The target was peptide methionine sulfoxide reductase from Rhodobacterales.

Target sequence: MGHFTGRAGGKRYGVVRQAFAGGRAEKLVAEELGGADYVSLNLYRLGSGARLKPCEMPEEKVMRFVLELVPE

Starting nanobody (VHH) sequence, numbered sequentially like the target: EVQLVESGGGLVQAGGSLRLFCAASGFTLSTYYVAWLRQAPGKRREWVAMIYNDGYTSYADSVKDRFTISRDNAKNTVSLQMNSLKPEDTAIYFCAASSDPFRLNYPEVSHWGQGTQVTVSS

This is the structural model for those sequences.
Amino acid sequence: MGHFTGRAGGKRYGVVRQAFAGGRAEKLVAEELGGADYVSLNLYRLGSGARLKPCEMPEEKVMRFVLELVPE
Amino acid sequence: EVQLVESGGGLVQAGGSLRLFCAASGFTLSTYYVAWLRQAPGKRREWVAMIYNDGYTSYADSVKDRFTISRDNAKNTVSLQMNSLKPEDTAIYFCAASSDPFRLNYPEVSHWGQGTQVTVSS
Repeated sequence: MGHFTGRAGGKRYGVVRQAFAGGRAEKLVAEELGGADYVSLNLYRLGSGARLKPCEMPEEKVMRFVLELVPE
Repeated sequence: EVQLVESGGGLVQAGGSLRLFCAASGFTLSTYYVAWLRQAPGKRREWVAMIYNDGYTSYADSVKDRFTISRDNAKNTVSLQMNSLKPEDTAIYFCAASSDPFRLNYPEVSHWGQGTQVTVSS
């Protein structure tokens, strides 16, 4: 499924995860339920590896979110 | 039995160095995205550094130029070299490994160590 509810840092988020470019890229967007927080990042596949790239926000915010996110 | 175990923590004077290790057994780290995190008493866990499965590295601003994350696929380990340590680096340090970089805290694709204590005295 391309979306779900998850928790990070004691907050709940609606999370959408979508592949594009034939699976070479994915985007994750999370919006806080009942609040104003927003997280957005891409994953690009580069040869045998991948890269997480924040979408116009600090890398530390994105990495903290990814490392704390647990689905409900 | 699948395990990820941190080691190398201890007590060190400010300005000193430590090297932490994150060792995997029961699975191979070479295809995993591996991160170091830390948690000081009364604070939220914070990201420290990440090494991607192809060797690319990224660091939190507070540790950039002092810490170096590296991967040793032959030993199935990731390490964190910590130089110029400060009292504010005092924390329990955790490593986490995931086969999916969006899902580092999902049990079906990730493994977490139990942590190793680093204490930096002034």

All structures and effects on binding described here were computed, and none was tested by experiment.

The first mutant had phenylalanine in place of Leu104, a CDR3 residue that lay against the target's helical Val66 and Leu67. The predicted call was greatly enhanced binding, and this mutant became the parent, the design on which further edits were made. Phe104 touched only target Leu67, while the neighbouring binder Asn105 traded a hydrogen bond to the backbone of target Glu68 for one to Leu69. A nonpolar side chain with more reach than leucine may have suited this hydrophobic patch.

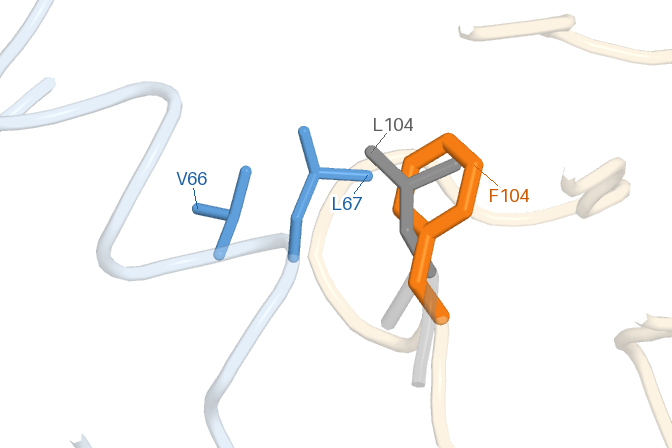
Phenylalanine (orange) in place of Leu104 (gray), with target Val66 and Leu67 in blue. Each close-up shows one of several predicted models, with close polar atoms joined by dashes; the text goes by what most predictions agree on, which may be fewer bonds.

The next mutant combined tyrosine in place of Asp54 with glutamate in place of Asn105. In CDR2, Asp54 had touched target Gly49 and formed a salt bridge with Arg51; in CDR3, Asn105 had hydrogen-bonded to the backbone of target Leu67 and Leu69. With these edits, the binder was predicted to grip the target far worse. The mutant could not be placed reliably, leaving its contacts unknown. Losing either polar interaction could have contributed.

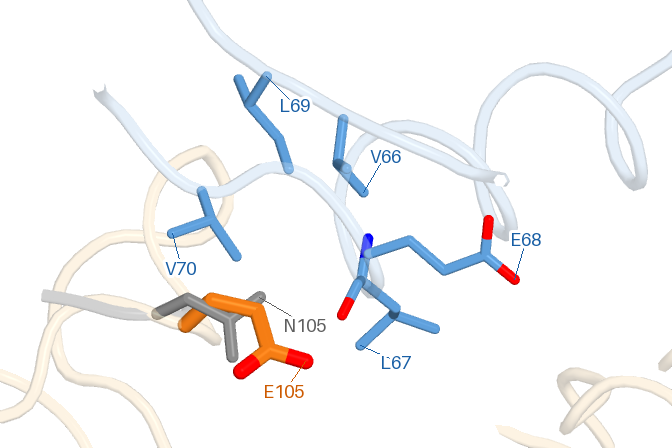
Glutamate in place of Asn105, with target residues Val66 through Val70.

Tyrosine in place of Asn105 was tried alone. Besides bonding to the target backbone, the asparagine had rested against target Leu69 and Val70. If this edit were introduced, binding was expected to weaken sharply. Tyr105 lay along target Glu68, Leu69 and Val70 but made no hydrogen bond to them. A bulky ring was probably a poor substitute for a small amide so close to the target's main chain.

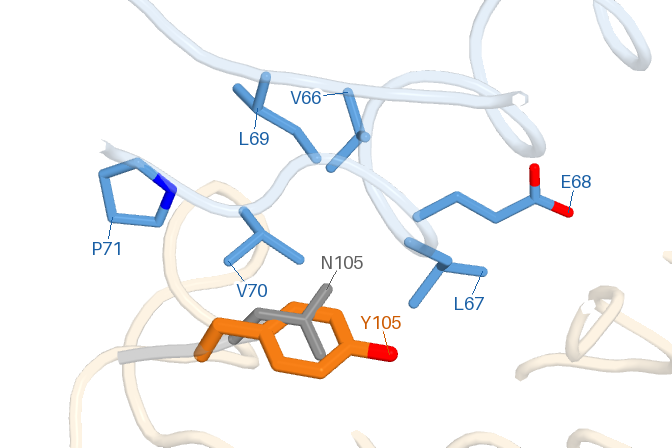
Tyrosine in place of Asn105, with the target stretch from Val66 to Pro71.

Tyrosine in place of Ser58 changed a CDR2 residue that had hydrogen-bonded to target Glu59. Computed against the parent, the outcome was negative for binding. Tyr58 reached the backbone of target Leu52 with a hydrogen bond and leaned on Glu59 and Met63, but the binder's framework residues Leu37 and Arg44 lost touch with target Leu67 and Arg64, respectively. Making room for the ring may have unsettled the framework's fit along the helix.

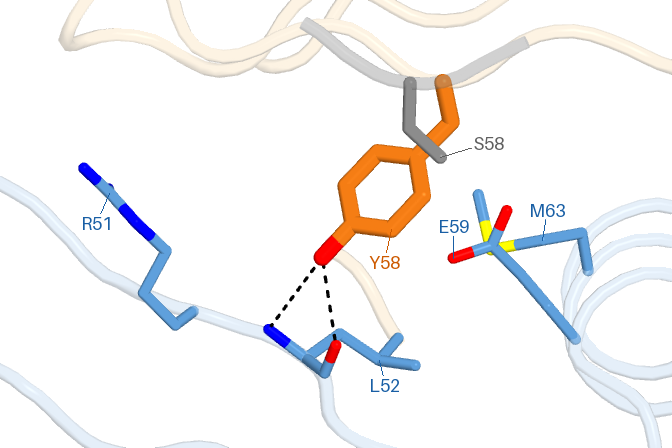
Tyrosine in place of Ser58, with target Arg51, Leu52, Glu59 and Met63.

Tyrosine in place of Pro101 altered CDR3 where it met Leu43 and Leu52 on the target's strands. On this prediction, the edit would make binding weaker. Tyr101 kept target Leu43 and extended to Met63 and Val66, but neither it nor binder Phe102 touched target Leu52 any longer. The large ring possibly disturbed the way the loop sat on the strands.

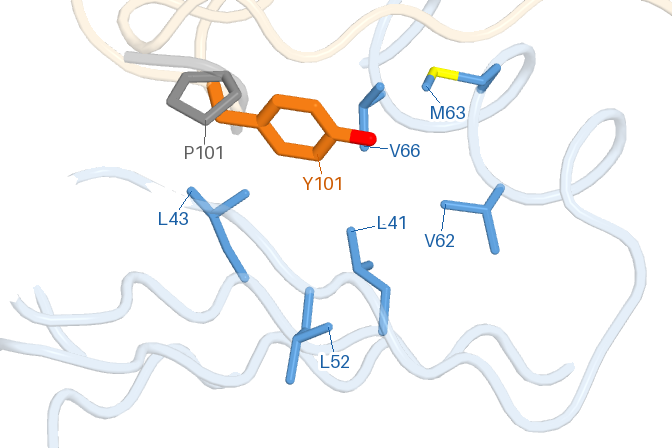
Tyrosine in place of Pro101, with target Leu43, Leu52, Met63 and Val66 among the residues drawn.

Glutamate in place of Pro101 put a charge where the proline had contacted target Leu43 and Leu52. The model suggested that this left affinity lower than before. Glu101 still touched target Leu43 and formed a salt bridge with target Arg45, while binder Asp100 lost its bridge to target Arg17. Exchanging one ion pair for another apparently did not repay the cost of fitting a long, charged side chain beside the leucines.

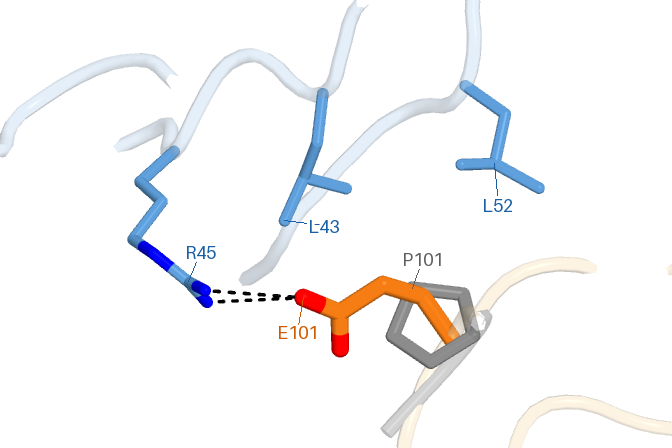
Glutamate in place of Pro101, with target Leu43, Arg45 and Leu52.

Another mutant paired tyrosine in place of Ser58 with histidine in place of Phe102. The serine had bonded to target Glu59, and the CDR3 phenylalanine had spread across target Arg17, Glu26, Leu28, Leu41, Leu43 and Leu52. For this pair, the predicted call was greatly reduced binding. Tyr58 repeated its earlier contacts, while His102 hydrogen-bonded to target Glu26 and otherwise met only Leu28 and Val66. Since Tyr58 alone had cost less, the histidine probably added to the loss, being smaller and more polar on a leucine-rich surface.

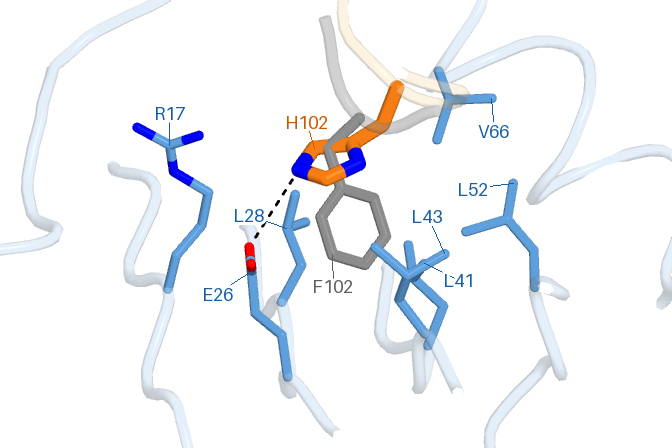
Histidine in place of Phe102, with target Arg17, Glu26, Leu28, Leu41, Leu43, Leu52 and Val66.

Isoleucine in place of Tyr33 came together with glutamate in place of Tyr56. Tyr33, in CDR1, had touched target Ala50, and Tyr56, in CDR2, had lain against target Arg51. With both edits, the modelled binder held the target less well. Ile33 found no lasting contact, and Glu56 stayed beside target Arg51 without forming a salt bridge. Either ring may have been missed along this strand, but the pair did not reveal which.

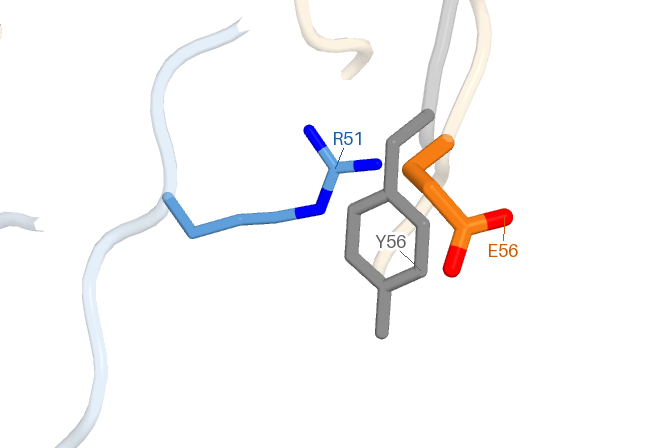
Glutamate in place of Tyr56, with target Arg51.

Aspartate in place of Pro101 returned to the position next to target Leu43 and Leu52. If this edit were made, binding was predicted to stay about the same, and the parent was kept. Asp101 gave up the leucines for a salt bridge with target Arg45. Binder Phe102 gained contact with target Ala50 and Val66, whereas binder Tyr52 lost its hydrogen bond to the backbone of target Leu52. With this shorter acid, the gains and losses seemed to cancel.

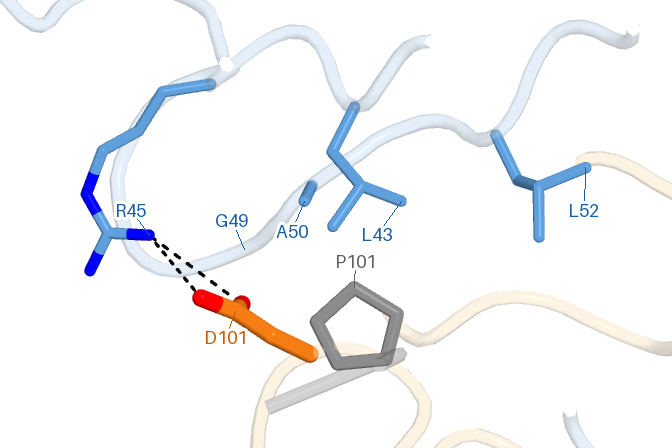
Aspartate in place of Pro101, with target Leu43, Arg45, Gly49, Ala50 and Leu52.

Methionine in place of Phe104 replaced the ring that rested on target Leu67. Computed against the parent, the outcome was positive for binding, and the edit was carried forward. Met104 touched both Val66 and Leu67 of the target. Binder Phe102 added target Asn42, and binder Asn105 bonded to the backbone of target Glu68 instead of Leu67 and Leu69. A long, flexible nonpolar chain probably followed the helix surface more closely than either branched leucine or a rigid ring.

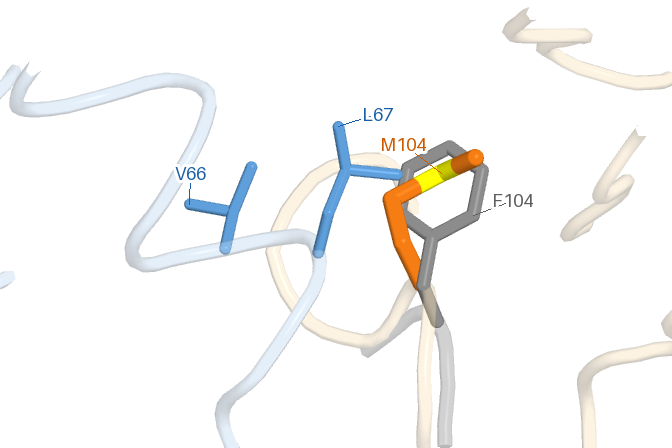
Methionine in place of Phe104, with target Val66 and Leu67.

The Met104 parent then received serine in place of Asp54 and serine in place of Tyr56. Both old residues had engaged target Arg51, the aspartate through a salt bridge and the tyrosine by lying against it. On this prediction, the pair would weaken binding. Ser54 stayed against target Gly49 and hydrogen-bonded to the backbone of Ala50, while Ser56 only grazed target Ala50 and Arg51. The backbone of binder Thr57 picked up a bond to that arginine, which apparently fell short of replacing the charge and the ring together.

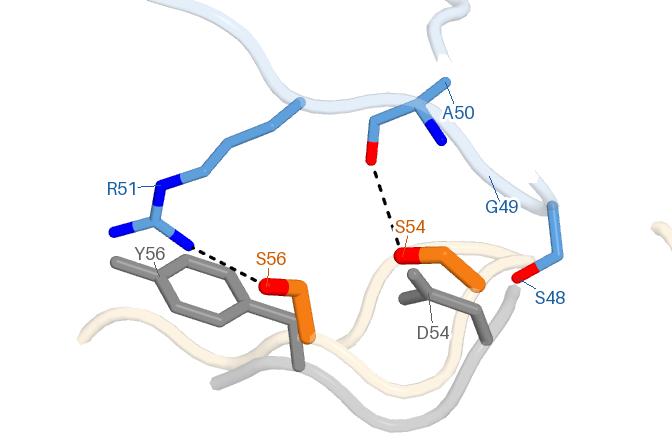
Serine in place of both Asp54 and Tyr56, with target Ser48, Gly49, Ala50 and Arg51.

Tryptophan in place of Tyr56 was combined with proline in place of Phe102. The tyrosine had flanked target Arg51, and the phenylalanine had covered the target's leucine-rich strands. The model suggested that affinity ended up much lower than before. Trp56 preserved the contact with target Arg51, but Pro102 reached only target Arg17 and Leu43. The shrunken contact at position 102, perhaps with a constrained loop backbone, was a plausible cause, although neither edit was tried alone.

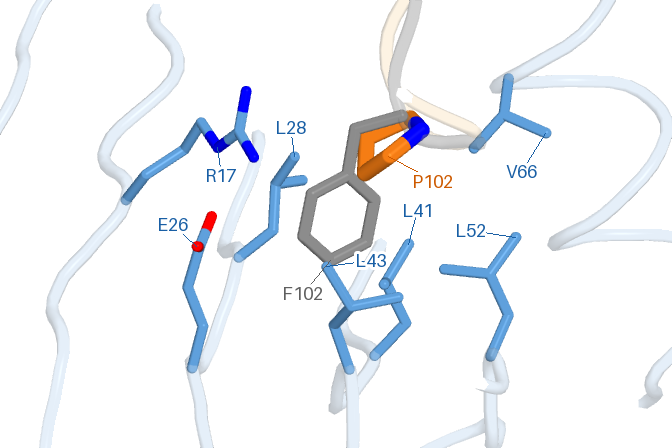
Proline in place of Phe102, with target Arg17, Glu26, Leu28, Leu41, Leu43, Leu52 and Val66.

Leucine in place of Pro101 offered a different nonpolar side chain to the proline's neighbours, target Leu43 and Leu52. Here the predicted call was reduced binding. Leu101 touched target Ala50 and Leu52 but not Leu43. Binder Asp100 lost its salt bridge to target Arg17, and binder Phe102 parted from target Asn42. In this parent, proline may have helped hold the adjacent loop residues in position.

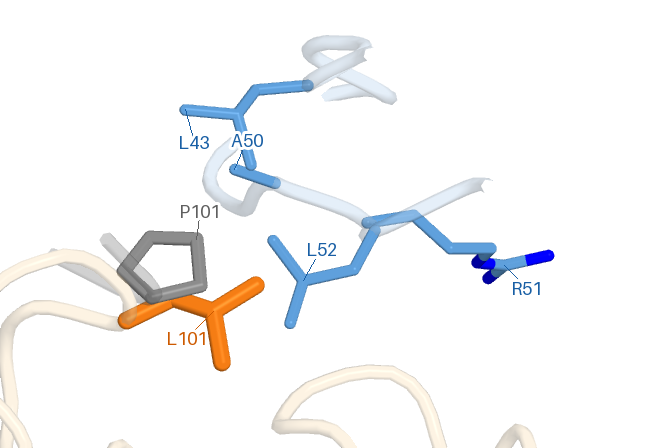
Leucine in place of Pro101, with target Leu43, Ala50, Arg51 and Leu52.

The following mutant had arginine in place of Tyr59 and threonine in place of Met104. Tyr59, in CDR2, had merely brushed target Glu59, whereas Met104 had sat on target Val66 and Leu67. With these edits, the binder's predicted grip was far weaker. Arg59 remained at the margin, Thr104 kept only target Leu67, and binder Tyr106 came away from target Leu69. A short, polar threonine would be a poor match for the hydrophobic helix face, though a cost from the arginine could not be excluded.

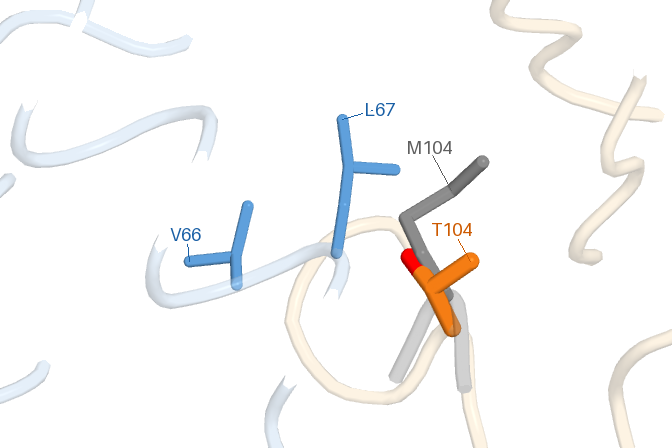
Threonine in place of Met104, with target Val66 and Leu67.

Arginine in place of Ser98 was paired with leucine in place of Pro101, both in CDR3. The serine had made no stable contact, and the proline had touched target Leu43 and Leu52. If both were introduced, binding was expected to improve, and this mutant became the parent.

The binder shifted on the target, with Arg98 lying against target Leu67 and Leu101 against target Leu43 and Ala50. Binder Arg45 took over from binder Arg44 in a salt bridge to target Glu68, and binder Tyr33 gained a hydrogen bond to the backbone of target Ala50. Because Leu101 alone had been unfavorable in the same parent, the gain appeared to depend on Arg98, whose long aliphatic stem may have supported the new seating. Whether the arginine also needed Leu101 was not tested.

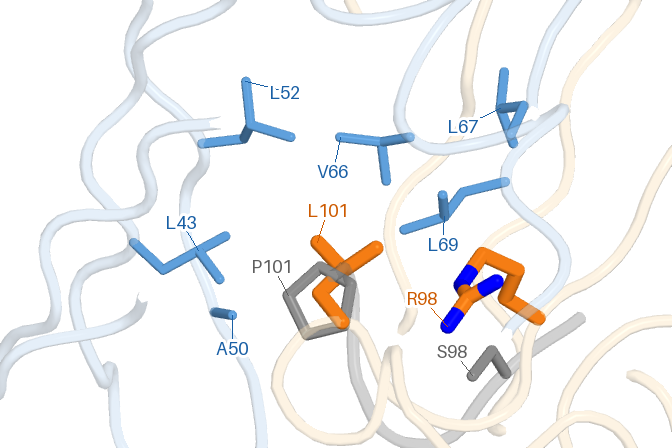
Arginine in place of Ser98 and leucine in place of Pro101, with target Leu43, Ala50, Leu52, Val66, Leu67 and Leu69.

In that parent, glycine in place of Tyr33 removed the CDR1 side chain bonded to the backbone of target Ala50. The computed outcome was strongly negative for binding. Gly33 had no persistent contact, binder Leu101 lost target Ala50, and binder Trp47 lost target Leu67. New hydrogen bonds from binder Tyr52 and Ser58 did not compensate. The ring probably filled space and supported its neighbours, and glycine may also have loosened the backbone.

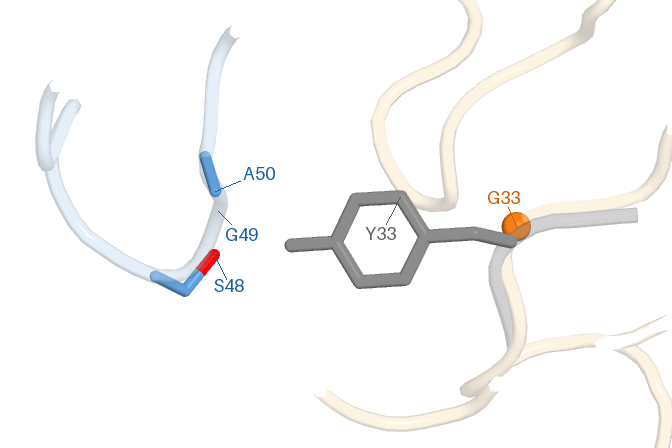
Glycine in place of Tyr33, with target Ser48, Gly49 and Ala50.

Tyrosine in place of Arg98 exchanged the side chain that ran alongside target Leu67. On this prediction, the edit would make binding much weaker. Tyr98 still touched that leucine and even hydrogen-bonded to its backbone. However, binder Arg45 lost its salt bridge to target Glu68, and the framework contacts around target Glu60 reverted toward their earlier pattern. This suggested that arginine sustained the shifted arrangement in a way that a rigid ring did not.

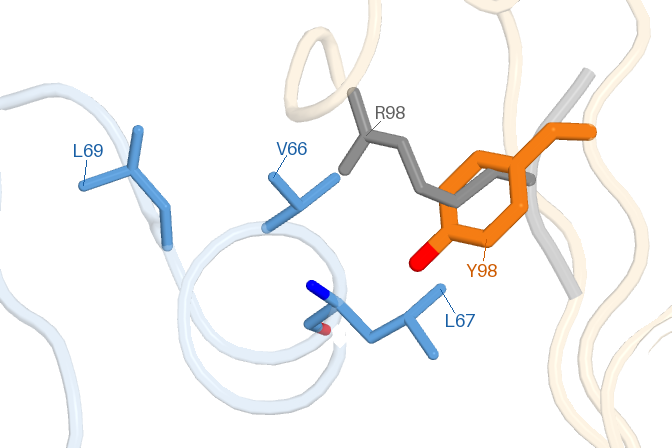
Tyrosine in place of Arg98, with target Val66, Leu67 and Leu69.

Glutamine in place of Tyr56 changed only the CDR2 ring next to target Arg51. The model suggested that this left affinity below the parent's. Gln56 stayed against the arginine and added a hydrogen bond to it, while binder Trp47 and Leu101 lost target Leu67 and Leu43, respectively. A broad aromatic face likely suited the arginine better than a flexible amide, whose hydrogen bond would have to compete with water.

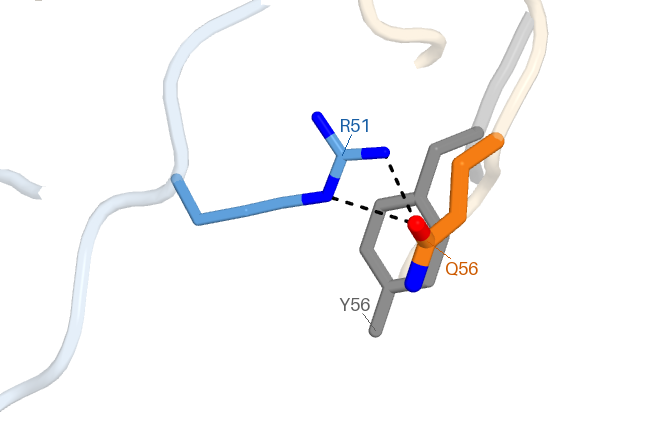
Glutamine in place of Tyr56, with target Arg51.

Phenylalanine in place of Tyr33 took the hydroxyl off the residue that bonded to the backbone of target Ala50. The predicted call was essentially no change in binding, so the parent stayed. Phe33 rested against that alanine without the hydrogen bond, and binder Leu101 no longer touched it. Taken with the glycine mutant, this implied that the ring mattered more than its hydroxyl.

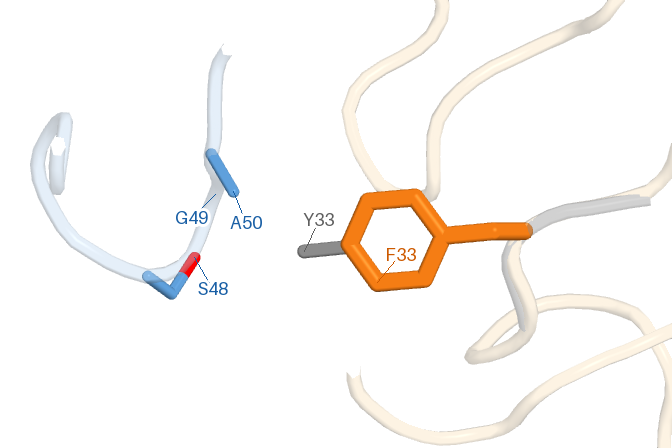
Phenylalanine in place of Tyr33, with target Ser48, Gly49 and Ala50.

The best design overall carried arginine in place of Ser98, leucine in place of Pro101 and methionine in place of Leu104. It was predicted to bind far better than the starting nanobody, and its interface was modelled with confidence.

Final sequence: EVQLVESGGGLVQAGGSLRLFCAASGFTLSTYYVAWLRQAPGKRREWVAMIYNDGYTSYADSVKDRFTISRDNAKNTVSLQMNSLKPEDTAIYFCAARSDLFRMNYPEVSHWGQGTQVTVSS

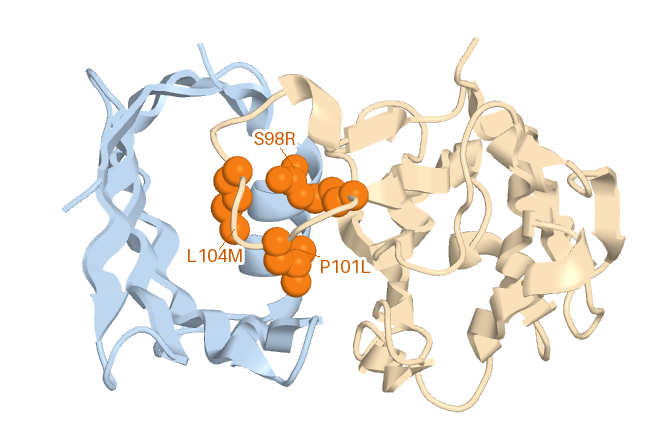
The whole final complex, with the target in pale blue, the binder in pale orange and the side chains that differ from the start as orange spheres.

The predictions favored a binder that covered the target's leucine-rich strands and the helix around Val66 and Leu67 with sizeable, mostly nonpolar side chains. Binder position 104 did best with methionine, followed by phenylalanine and then leucine; in the final complex, Met104 touched target Leu28, Val66 and Leu69. Binder Phe102 made broad contact with the strands, and Arg98, accompanied by Leu101, was favored beside target Leu67. Binder Ala35, Leu37, Trp47, Met50 and Trp112 also lined the helix, although none was varied. Along target Ala50 and Arg51, the predictions favored an aromatic ring at binder position 33 and tyrosine at 56, with Asp54 retained as the arginine's salt-bridge partner.

The predictions argued against glycine at binder position 33, glutamine at 56, and tyrosine at 58, 98, 101 or 105. No lone replacement of Pro101 improved on its parent. Histidine or proline at 102, threonine at 104 and glutamate at 105 also looked worth avoiding, though each appeared only alongside another edit. A new hydrogen bond or salt bridge was often not enough to improve predicted binding when existing contacts were given up to make it.